The target is a GNAT family N-acetyltransferase from Streptomycetaceae.

Target sequence: MTLARGVDPVDLASRLGARPGQELRLSSAEEAADLLTDPDIDGVARVGRAGDWSFAVEYGDAAGYTEAGLRAVSRDGAEAISFLMTPWNPPSMFAYYKDGIHICSFGIGEETRRWGRESDLLVPALEKVGVLPWRQACGAHRQRGQRLSMLAIEEHFGLRLRKRDIVVGRLPLYRVRER

Starting minibinder: MSFEKYFKFFKFFSSSPSFYKKLIRKLAEQDDDDDFSLAWLNEKMEKLFKEEYGPDEVEKLRKAFFN

Folding the sequences together gives this model.
Amino acid sequence: MTLARGVDPVDLASRLGARPGQELRLSSAEEAADLLTDPDIDGVARVGRAGDWSFAVEYGDAAGYTEAGLRAVSRDGAEAISFLMTPWNPPSMFAYYKDGIHICSFGIGEETRRWGRESDLLVPALEKVGVLPWRQACGAHRQRGQRLSMLAIEEHFGLRLRKRDIVVGRLPLYRVRER
Amino acid sequence: MSFEKYFKFFKFFSSSPSFYKKLIRKLAEQDDDDDFSLAWLNEKMEKLFKEEYGPDEVEKLRKAFFN
């Protein structure tokens, strides 16, 4: 999932590789996934808004999980957030870019290992929820620690996403290309 | 840290339309809309990955993608 501030949903789709003249339609998540059976479709993105943030749920080839894609999304003073949700090993990954610069990243449940130009940006938010400093109790309650880490990110950036926006709703769909 | 390795791992799952559809249907069936958040989504995604692939299969795939 990719989120952007300072960019509307159409521009977010464009920055992720949608070109002028790509088909736009309201699509469910299931309909978007069905398009991946077409060998001519590399990827699609369902886009929308949640407060000040535009969001894109990407299916197939996802530019929002690449350094080049996140630089493109965050260009010209925009902000970009990427969540790569994976099985428990490797952990889910958080990344934040601004103005084409990698600001902060860490694994969810591995927040003691951070990188980027301002790798400690979220430390105050992570401390407020009790994820940092790391304690042995955090290791014993892995799922709770991960929940708190995600809540810290959401609070820090003011993210307020809804199930109907991400899972059940119909959203404008863009066909995206590799950059 | 490079996102390239994580992207290859994600791309493997994202190129399976049947898995995506199963995942989406299971997420839509969750009756907890009042508690929706990215934290909720991450937790449900991890659970559904475990149900679909099991720990041994995930470790095998991880080794294939990340060494």

Every structure and binding outcome here is a computed prediction, with no experiment behind it.

## Mutant 1

What do P17D, S37A, L41V and F49M do to the starting design, the first template? Binder Pro17 rests on target Leu36 and Thr37, Ser37 grazes target Glu154, Leu41 meets target Met85, and Phe49 covers target Thr86 and Pro87.

Result: The mutant is expected to be a weaker binder, so the template stays. No reliable pose emerges. Disturbed nonpolar packing is a plausible cause, but no single mutation can be blamed.

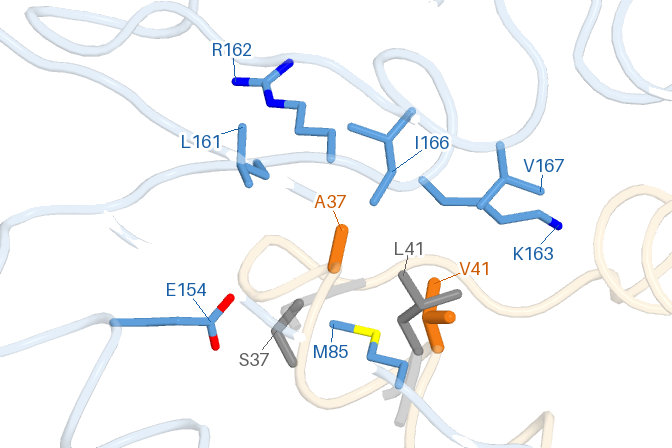
S37A and L41V near target Met85 and Glu154, with old side chains gray, new ones orange and target residues blue. These views use one predicted model apiece and draw its polar contacts as dashes; the discussion ignores those that don't recur across predictions.

## Mutant 2

What does F10Y do? In helix 1, binder Phe10 lies against target Tyr65 and Leu84.

Result: Predicted binding is about the same, and the template stays. Tyr10 keeps both partners and reaches target Met85 and Thr86, while binder Leu27 loses target Val167. The site apparently tolerates a hydroxyl on the ring.

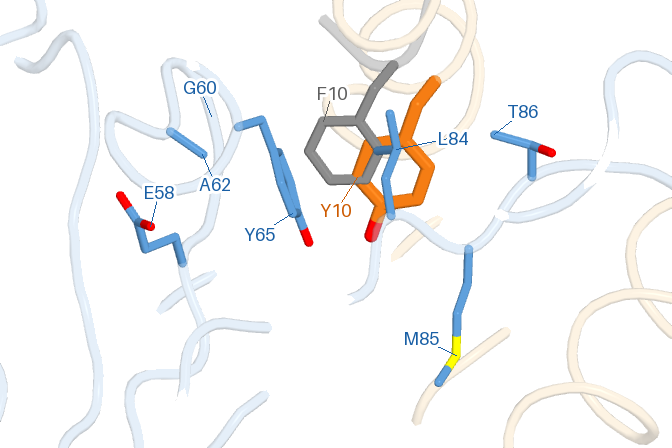
F10Y with target Tyr65, Leu84, Met85 and Thr86.

## Mutant 3

How does F49V fare alone? Binder Phe49, in helix 3, covers target Thr86 and Pro87.

Result: This mutation is expected to hurt and is dropped. The complex cannot be placed with confidence. Aromatic rings stack well on proline, and valine is probably too short to substitute, besides being a poorer helix former.

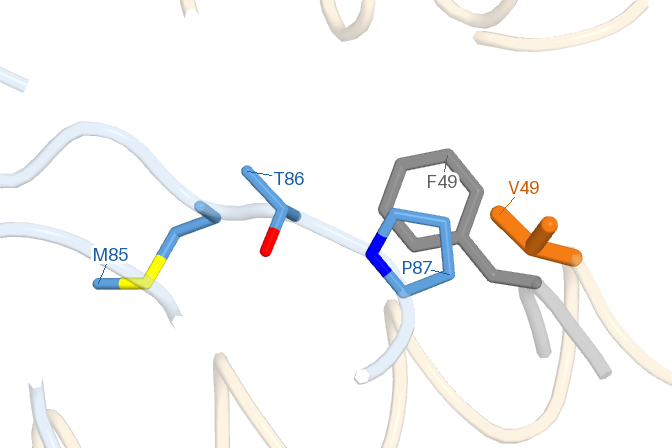
F49V with target Met85, Thr86 and Pro87.

## Mutant 4

What about F7I, D33E and K50N? Binder Phe7 touches target Ala62, Tyr65 and Thr66, and Asp33 forms a salt bridge with target Lys163. Binder Lys50 leans on target Trp88, near the like charge of target Arg142.

Result: Weaker binding is expected, and the template stands. The pose is uncertain. Losing the Phe7 ring may outweigh any relief of charge repulsion, though the effects cannot be separated.

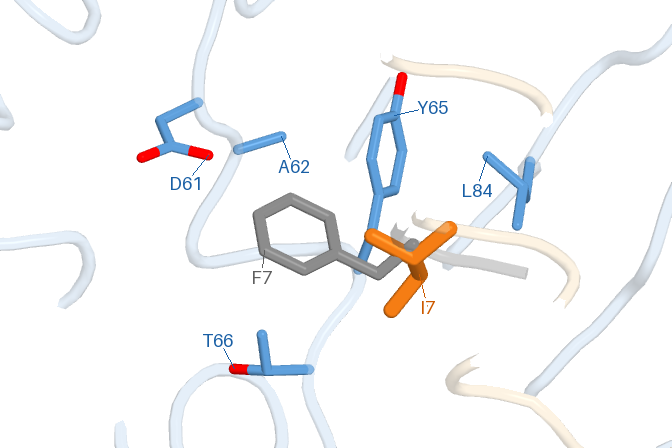
F7I with target Ala62, Tyr65 and Thr66.

## Mutant 5

What happens with K11F, K21Y and E43N? Binder Lys11, Lys21 and Glu43 form salt bridges with target Asp61, Asp34 and Arg147, respectively.

Result: The set is expected to hurt and is not kept. No dependable pose is found. Every replacement is uncharged, so lost charge pairing is a likely reason.

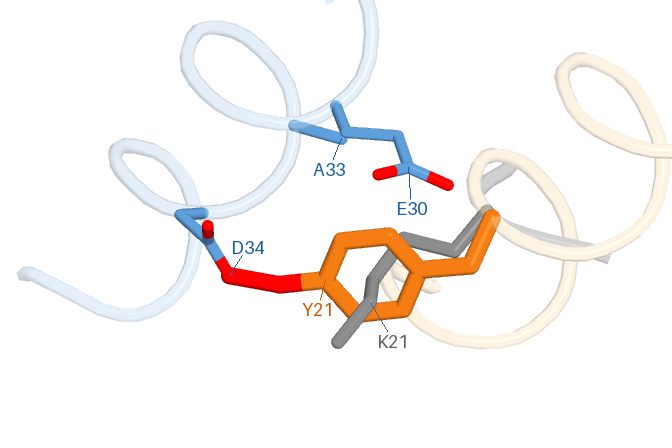
K21Y with target Glu30, Ala33 and Asp34.

## Mutant 6

How do M1L, F3I, R25E and F66K fare? Binder Met1 brushes target Trp115, Phe3 meets target Tyr65 and Ala95, Arg25 pairs with target Glu30, and Phe66 rests on target Pro90.

Result: A weaker binder is expected, with no trustworthy pose, so the template remains. Possibly Glu25 repels target Glu30, or Lys66 covers the target proline poorly.

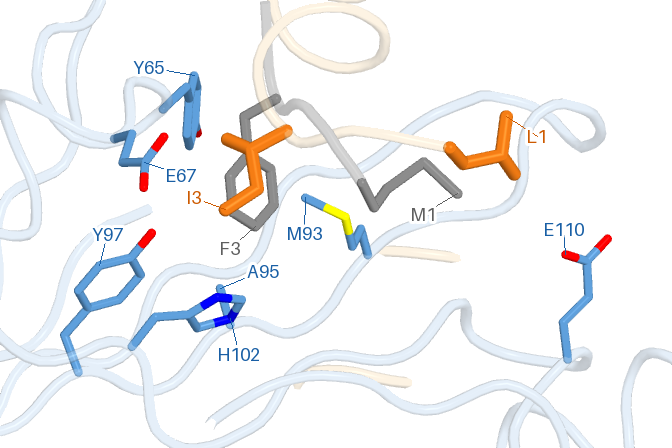
F3I and M1L with target Tyr65, Met93 and Ala95.

## Mutant 7

What follows from I24R, E43L and F49M? Binder Ile24, in helix 2, sits against target Ala29 and Glu30. Binder Glu43 pairs with target Arg147, and Phe49 covers target Thr86 and Pro87.

Result: These mutations are expected to hurt badly and are discarded. The pose is unresolved. Putting a charge into the Ile24 packing site may add to the loss of a salt bridge and an aromatic ring.

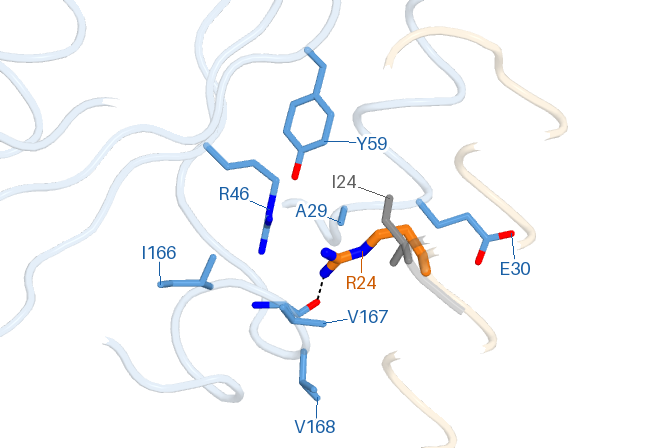
I24R with target Ala29, Glu30 and Val167.

## Mutant 8

What do S14N, Y20L, S37T and N42Q do? Binder Ser14 hydrogen-bonds to the target Gly60 backbone, Tyr20 touches target Ala33, Leu36 and Tyr59, and Ser37 grazes target Glu154. Binder Asn42 lies against target Met85 and Met150 and hydrogen-bonds to target Ser92.

Result: The mutant is expected to be a stronger binder and becomes the template. Asn14 bonds to the backbone at target Glu58 and Gly60. Gln42 keeps target Ser92 and adds the target Thr86 backbone. Leu20 retains only target Ala33, and Thr37 has no lasting partner. The longer amide side chains may explain the gain by reaching more backbone, but neither is tested alone.

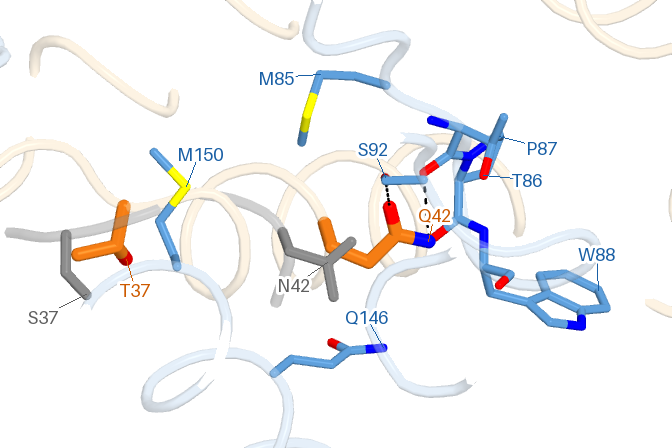
N42Q and S37T near target Thr86 and Ser92, with the old binder laid onto the new pose.

## Mutant 9

What does D33S do? In the current template, binder loop residue Asp33 has no consistent contact with the target.

Result: A much stronger binder is expected, and this mutant becomes the template. The Ser33 backbone hydrogen-bonds to target Lys163. Elsewhere, binder Phe9, Phe10 and Leu20 gain target Trp88, Ala62 and Tyr59, respectively, while binder Glu46 loses its salt bridge to target Arg142. Removing a charge from this very acidic loop may let it settle against the target.

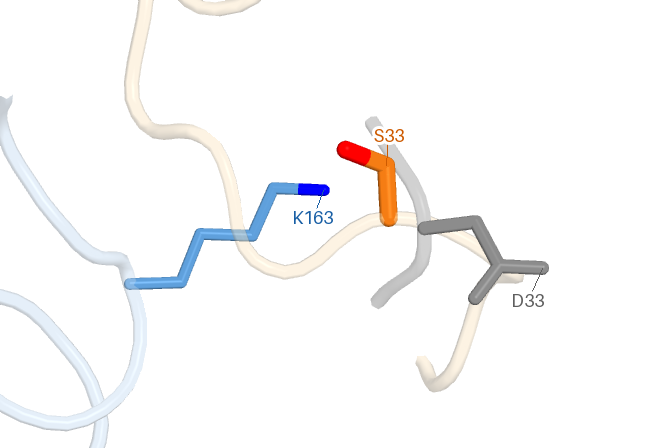
D33S with target Lys163.

## Mutant 10

What about F10I, P17Y, I24M and E46A? Binder Phe10 touches target Ala62 and Tyr65, Pro17 target Leu36 and Thr37, Ile24 target Ala29 and Glu30, and Glu46 target Pro87.

Result: The combination is expected to hurt greatly, so the template stays. Ile10 loses target Ala62, Met24 loses target Glu30, and Ala46 keeps its partner. Tyr17 hydrogen-bonds to target Asp34, but binder Leu20 loses target Ala33 and Tyr59. The bulky tyrosine may disturb the seating of helix 2, compounding the loss of the Phe10 ring.

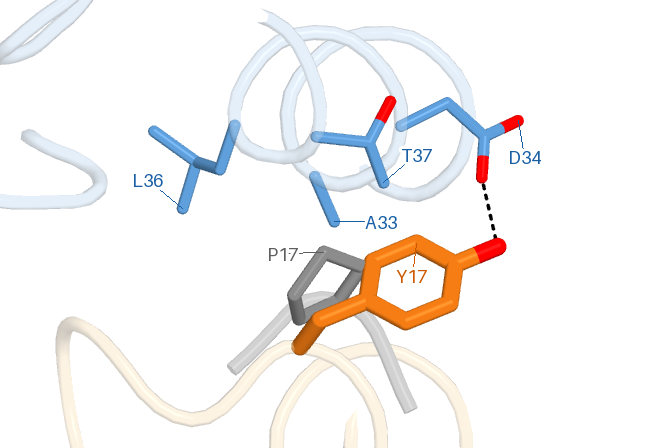
P17Y with target Ala33, Asp34, Leu36 and Thr37.

## Mutant 11

How do P17V, T37S, W40D and E46D fare? Binder Pro17 rests on target Leu36 and Thr37, while binder Thr37 skims target Glu154. Binder Trp40 lies along target Lys163, and Glu46 against target Pro87.

Result: Little change in binding is expected, and the template is retained. Val17 keeps proline's partners and adds target Ala33, suggesting that a compact nonpolar residue fits. Asp46 bonds to the target Trp88 backbone, while Ser37 and Asp40 make only glancing contact. Gains and losses may cancel.

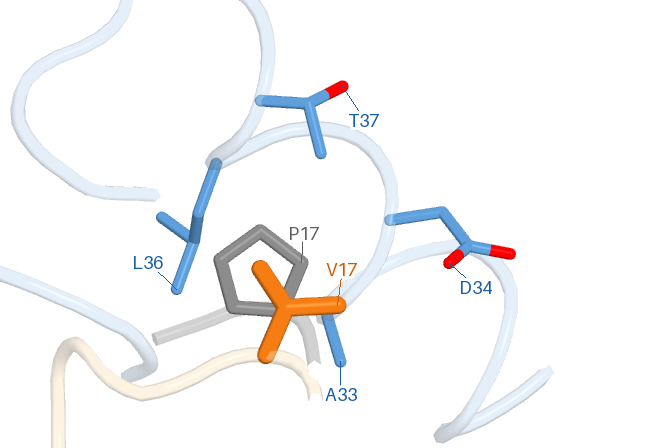
P17V with target Ala33, Leu36 and Thr37.

## Mutant 12

What does F10H do alone? Binder Phe10 sits against target Ala62 and Tyr65.

Result: Histidine is expected to hurt and is not adopted. It keeps target Tyr65 and trades Ala62 for Leu84, while neighboring binder Phe9 loses target Pro87. Since tyrosine is tolerated, this largely nonpolar patch probably prefers a larger, more hydrophobic ring.

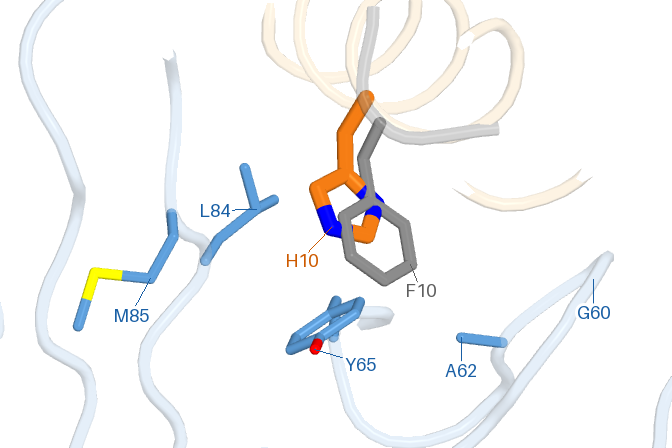
F10H with target Ala62, Tyr65 and Leu84.

## Mutant 13

What happens with E29S, D35E and E46N? Binder Glu29 has no regular partner, Asp35 brushes target Leu161 and Lys163, and Glu46 touches target Pro87.

Result: The mutant is expected to bind about as well as the template, which stays. The Ser29 backbone bonds to target Lys163, Asn46 bonds to the target Trp88 backbone, and Glu35 remains peripheral. Added hydrogen bonds need not bring a net gain, perhaps because they replace bonds to water.

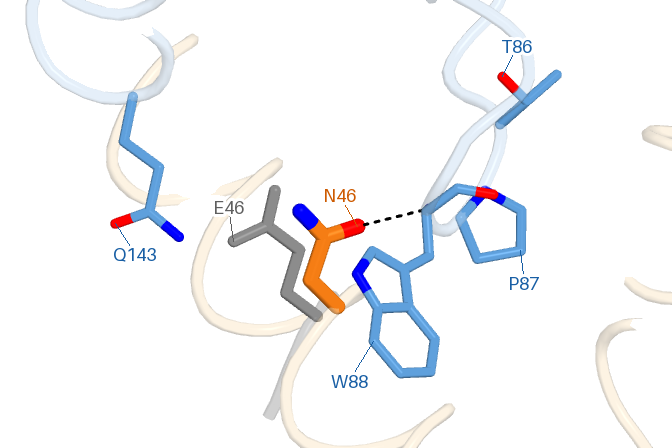
E46N with target Pro87 and Trp88.

## Mutant 14

What do Y6E, R25L and M45L do? Binder Tyr6 touches target Leu84, Thr86, Pro90, Pro91 and Met93, and bonds to the Pro91 backbone. Binder Arg25 pairs with target Glu30, and Met45 meets target Met85.

Result: The set is expected neither to help nor to hurt, and the template holds. Glu6 keeps only target Met93 and Leu25 leaves the interface, while Leu45 spreads across target Met85, Thr86 and Pro87. Either that packing compensates, or Tyr6 and Arg25 matter less than their contacts suggest.

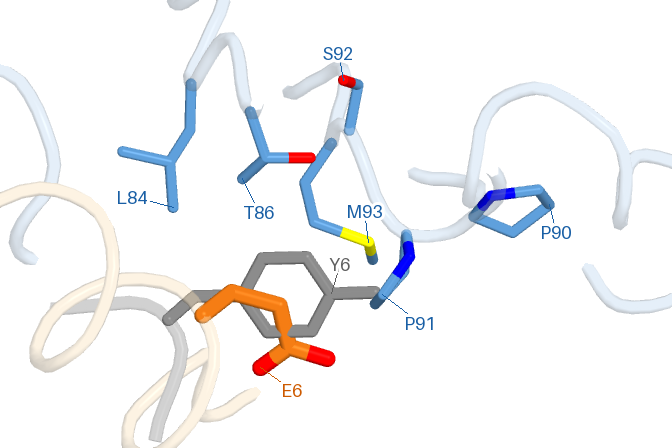
Y6E with target Leu84, Pro90, Pro91 and Met93.

## Mutant 15

What about Y6W, K11Y, S33L and M45E? Binder Tyr6 lies among target Leu84, Pro90, Pro91 and Met93, and Lys11 pairs with target Asp61. The binder Ser33 backbone bonds to target Lys163, and Met45 touches target Met85.

Result: A far weaker binder is expected, so the mutant is dropped. No credible pose appears. Crowding by Trp6, the lost salt bridge, an altered loop and a charge beside target Met85 could each contribute.

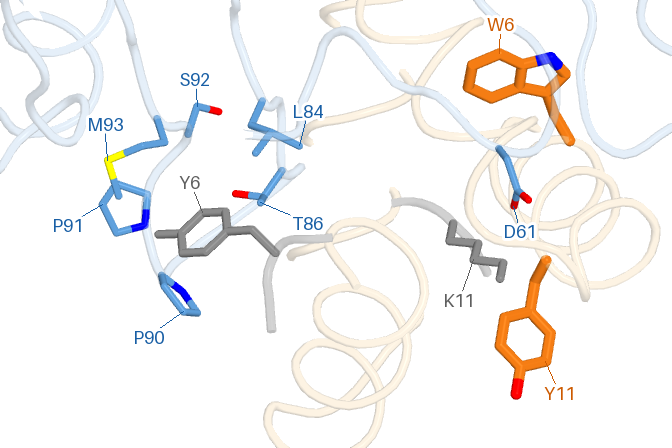
Y6W and K11Y near target Asp61 and Pro91, with the mutant laid onto the template's pose.

## Mutant 16

How do S2E, N14H, P17L and L38K fare? Binder Ser2 has no stable contact, Asn14 bonds to the backbone of target Glu58 and Gly60, and Pro17 rests on target Leu36 and Thr37. Binder Leu38 nestles against target Phe83, Met150 and Glu154.

Result: Together they are expected to hurt severely, and none is kept. The pose cannot be trusted. Lysine in the mostly hydrophobic Leu38 site is a likely cost, as is disrupting the Asn14 hydrogen bonds.

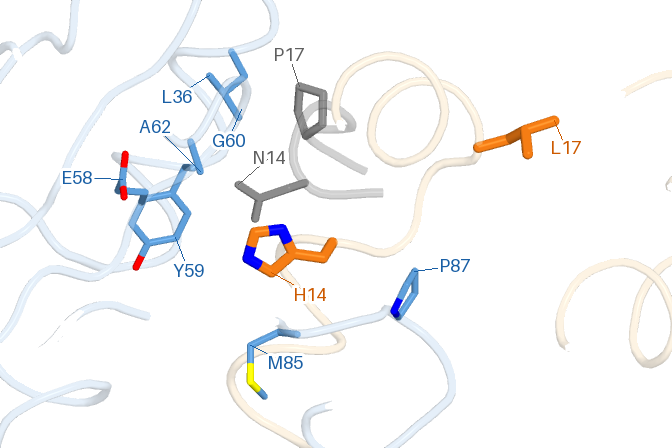
N14H and P17L with target Leu36, Glu58 and Gly60.

## Mutant 17

What follows from Y6L, K11E and K21I? Binder Tyr6 spans target Leu84, Thr86, Pro90, Pro91 and Met93. Binder Lys11 and Lys21 pair with target Asp61 and Asp34.

Result: The mutant is expected to be a much weaker binder, and the template stays. The binder shifts position, leaving Leu6 on target Pro90, Glu11 on target Leu84, and Ile21 on target Ala29 and Glu30. Both salt bridges vanish. As in mutant 5, the lysines may be what is missed, and Glu11 could also repel target Asp61.

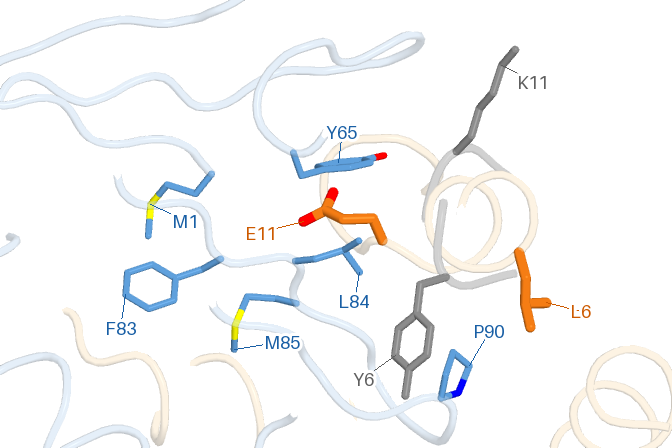
Y6L and K11E near target Leu84 and Pro90, with the old binder laid onto the new pose.

## Mutant 18

What do F3E, Y6I and E46N do? Binder Phe3 touches target Met93 and Trp115, Tyr6 spans target Leu84, Thr86, Pro90, Pro91 and Met93, and Glu46 meets target Pro87.

Result: These mutations are expected to help, and the mutant becomes the template. Glu3 keeps target Trp115, Ile6 keeps target Pro91 and Met93, and Asn46 bonds to the target Trp88 backbone. Binder Met1 and Phe9 gain target Pro90, and Phe13 gains target Pro87. Smaller side chains may let helix 1 sit better, but the contacts do not settle the cause, and E46N also appears in the neutral mutant 13.

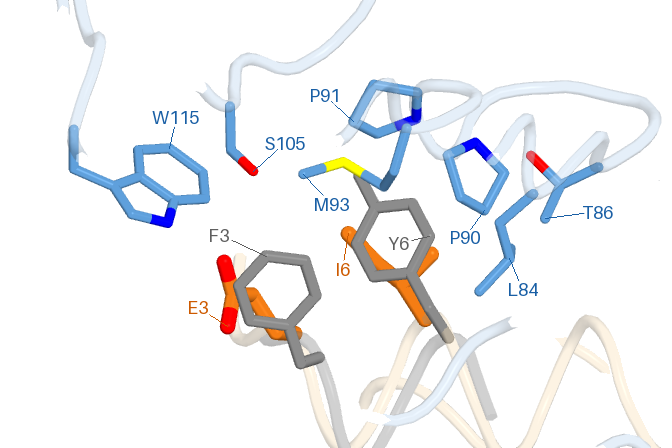
Y6I and F3E with target Pro91, Met93 and Trp115.

## The final design

Mutant 18 is the best overall and is expected to be a far stronger binder than the start. It carries F3E, Y6I, S14N, Y20L, D33S, S37T, N42Q and E46N.

Final sequence: MSEEKIFKFFKFFNSSPSFLKKLIRKLAEQDDSDDFTLAWLQEKMNKLFKEEYGPDEVEKLRKAFFN

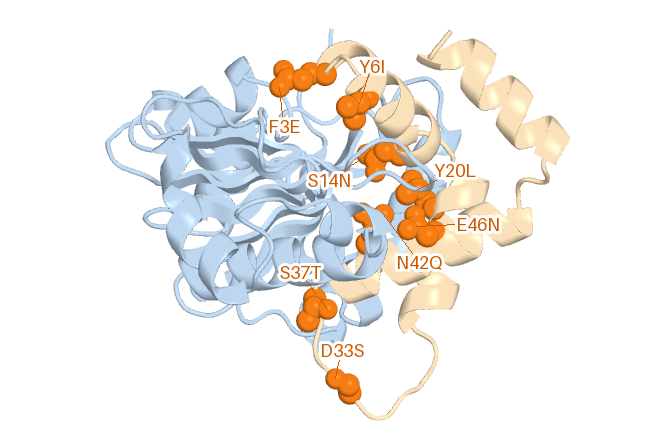
The final complex, with the target pale blue, the binder pale orange and side chains that differ from the start as orange spheres.

## What the target wants

The predictions favor aromatic rings at binder position 10, against target Tyr65 and Leu84, and position 49, against target Pro87 and Trp88. Single mutations argue against histidine at the first and valine at the second. A single mutation also strongly favors serine over aspartate at binder position 33, beside target Lys163.

The remaining preferences rest on grouped mutations and modelled contacts, so they are less certain. On the binder, they favor amides at 14 and 42 to reach the target backbone, and lysines at 11 and 21 to pair with target Asp61 and Asp34. They also favor compact proline or valine at 17, and nonpolar side chains at 7, 24, 38 and 45. Binder Phe9 and Phe66 cover target Trp88 and Pro90, and Phe36 anchors the loop near target Leu161 and Ile166, whereas binder positions 3 and 6 need not be aromatic.

The predictions argue for avoiding bulk at binder position 17, charges at 24, 38 and 45, and the loss of Lys11 and Lys21.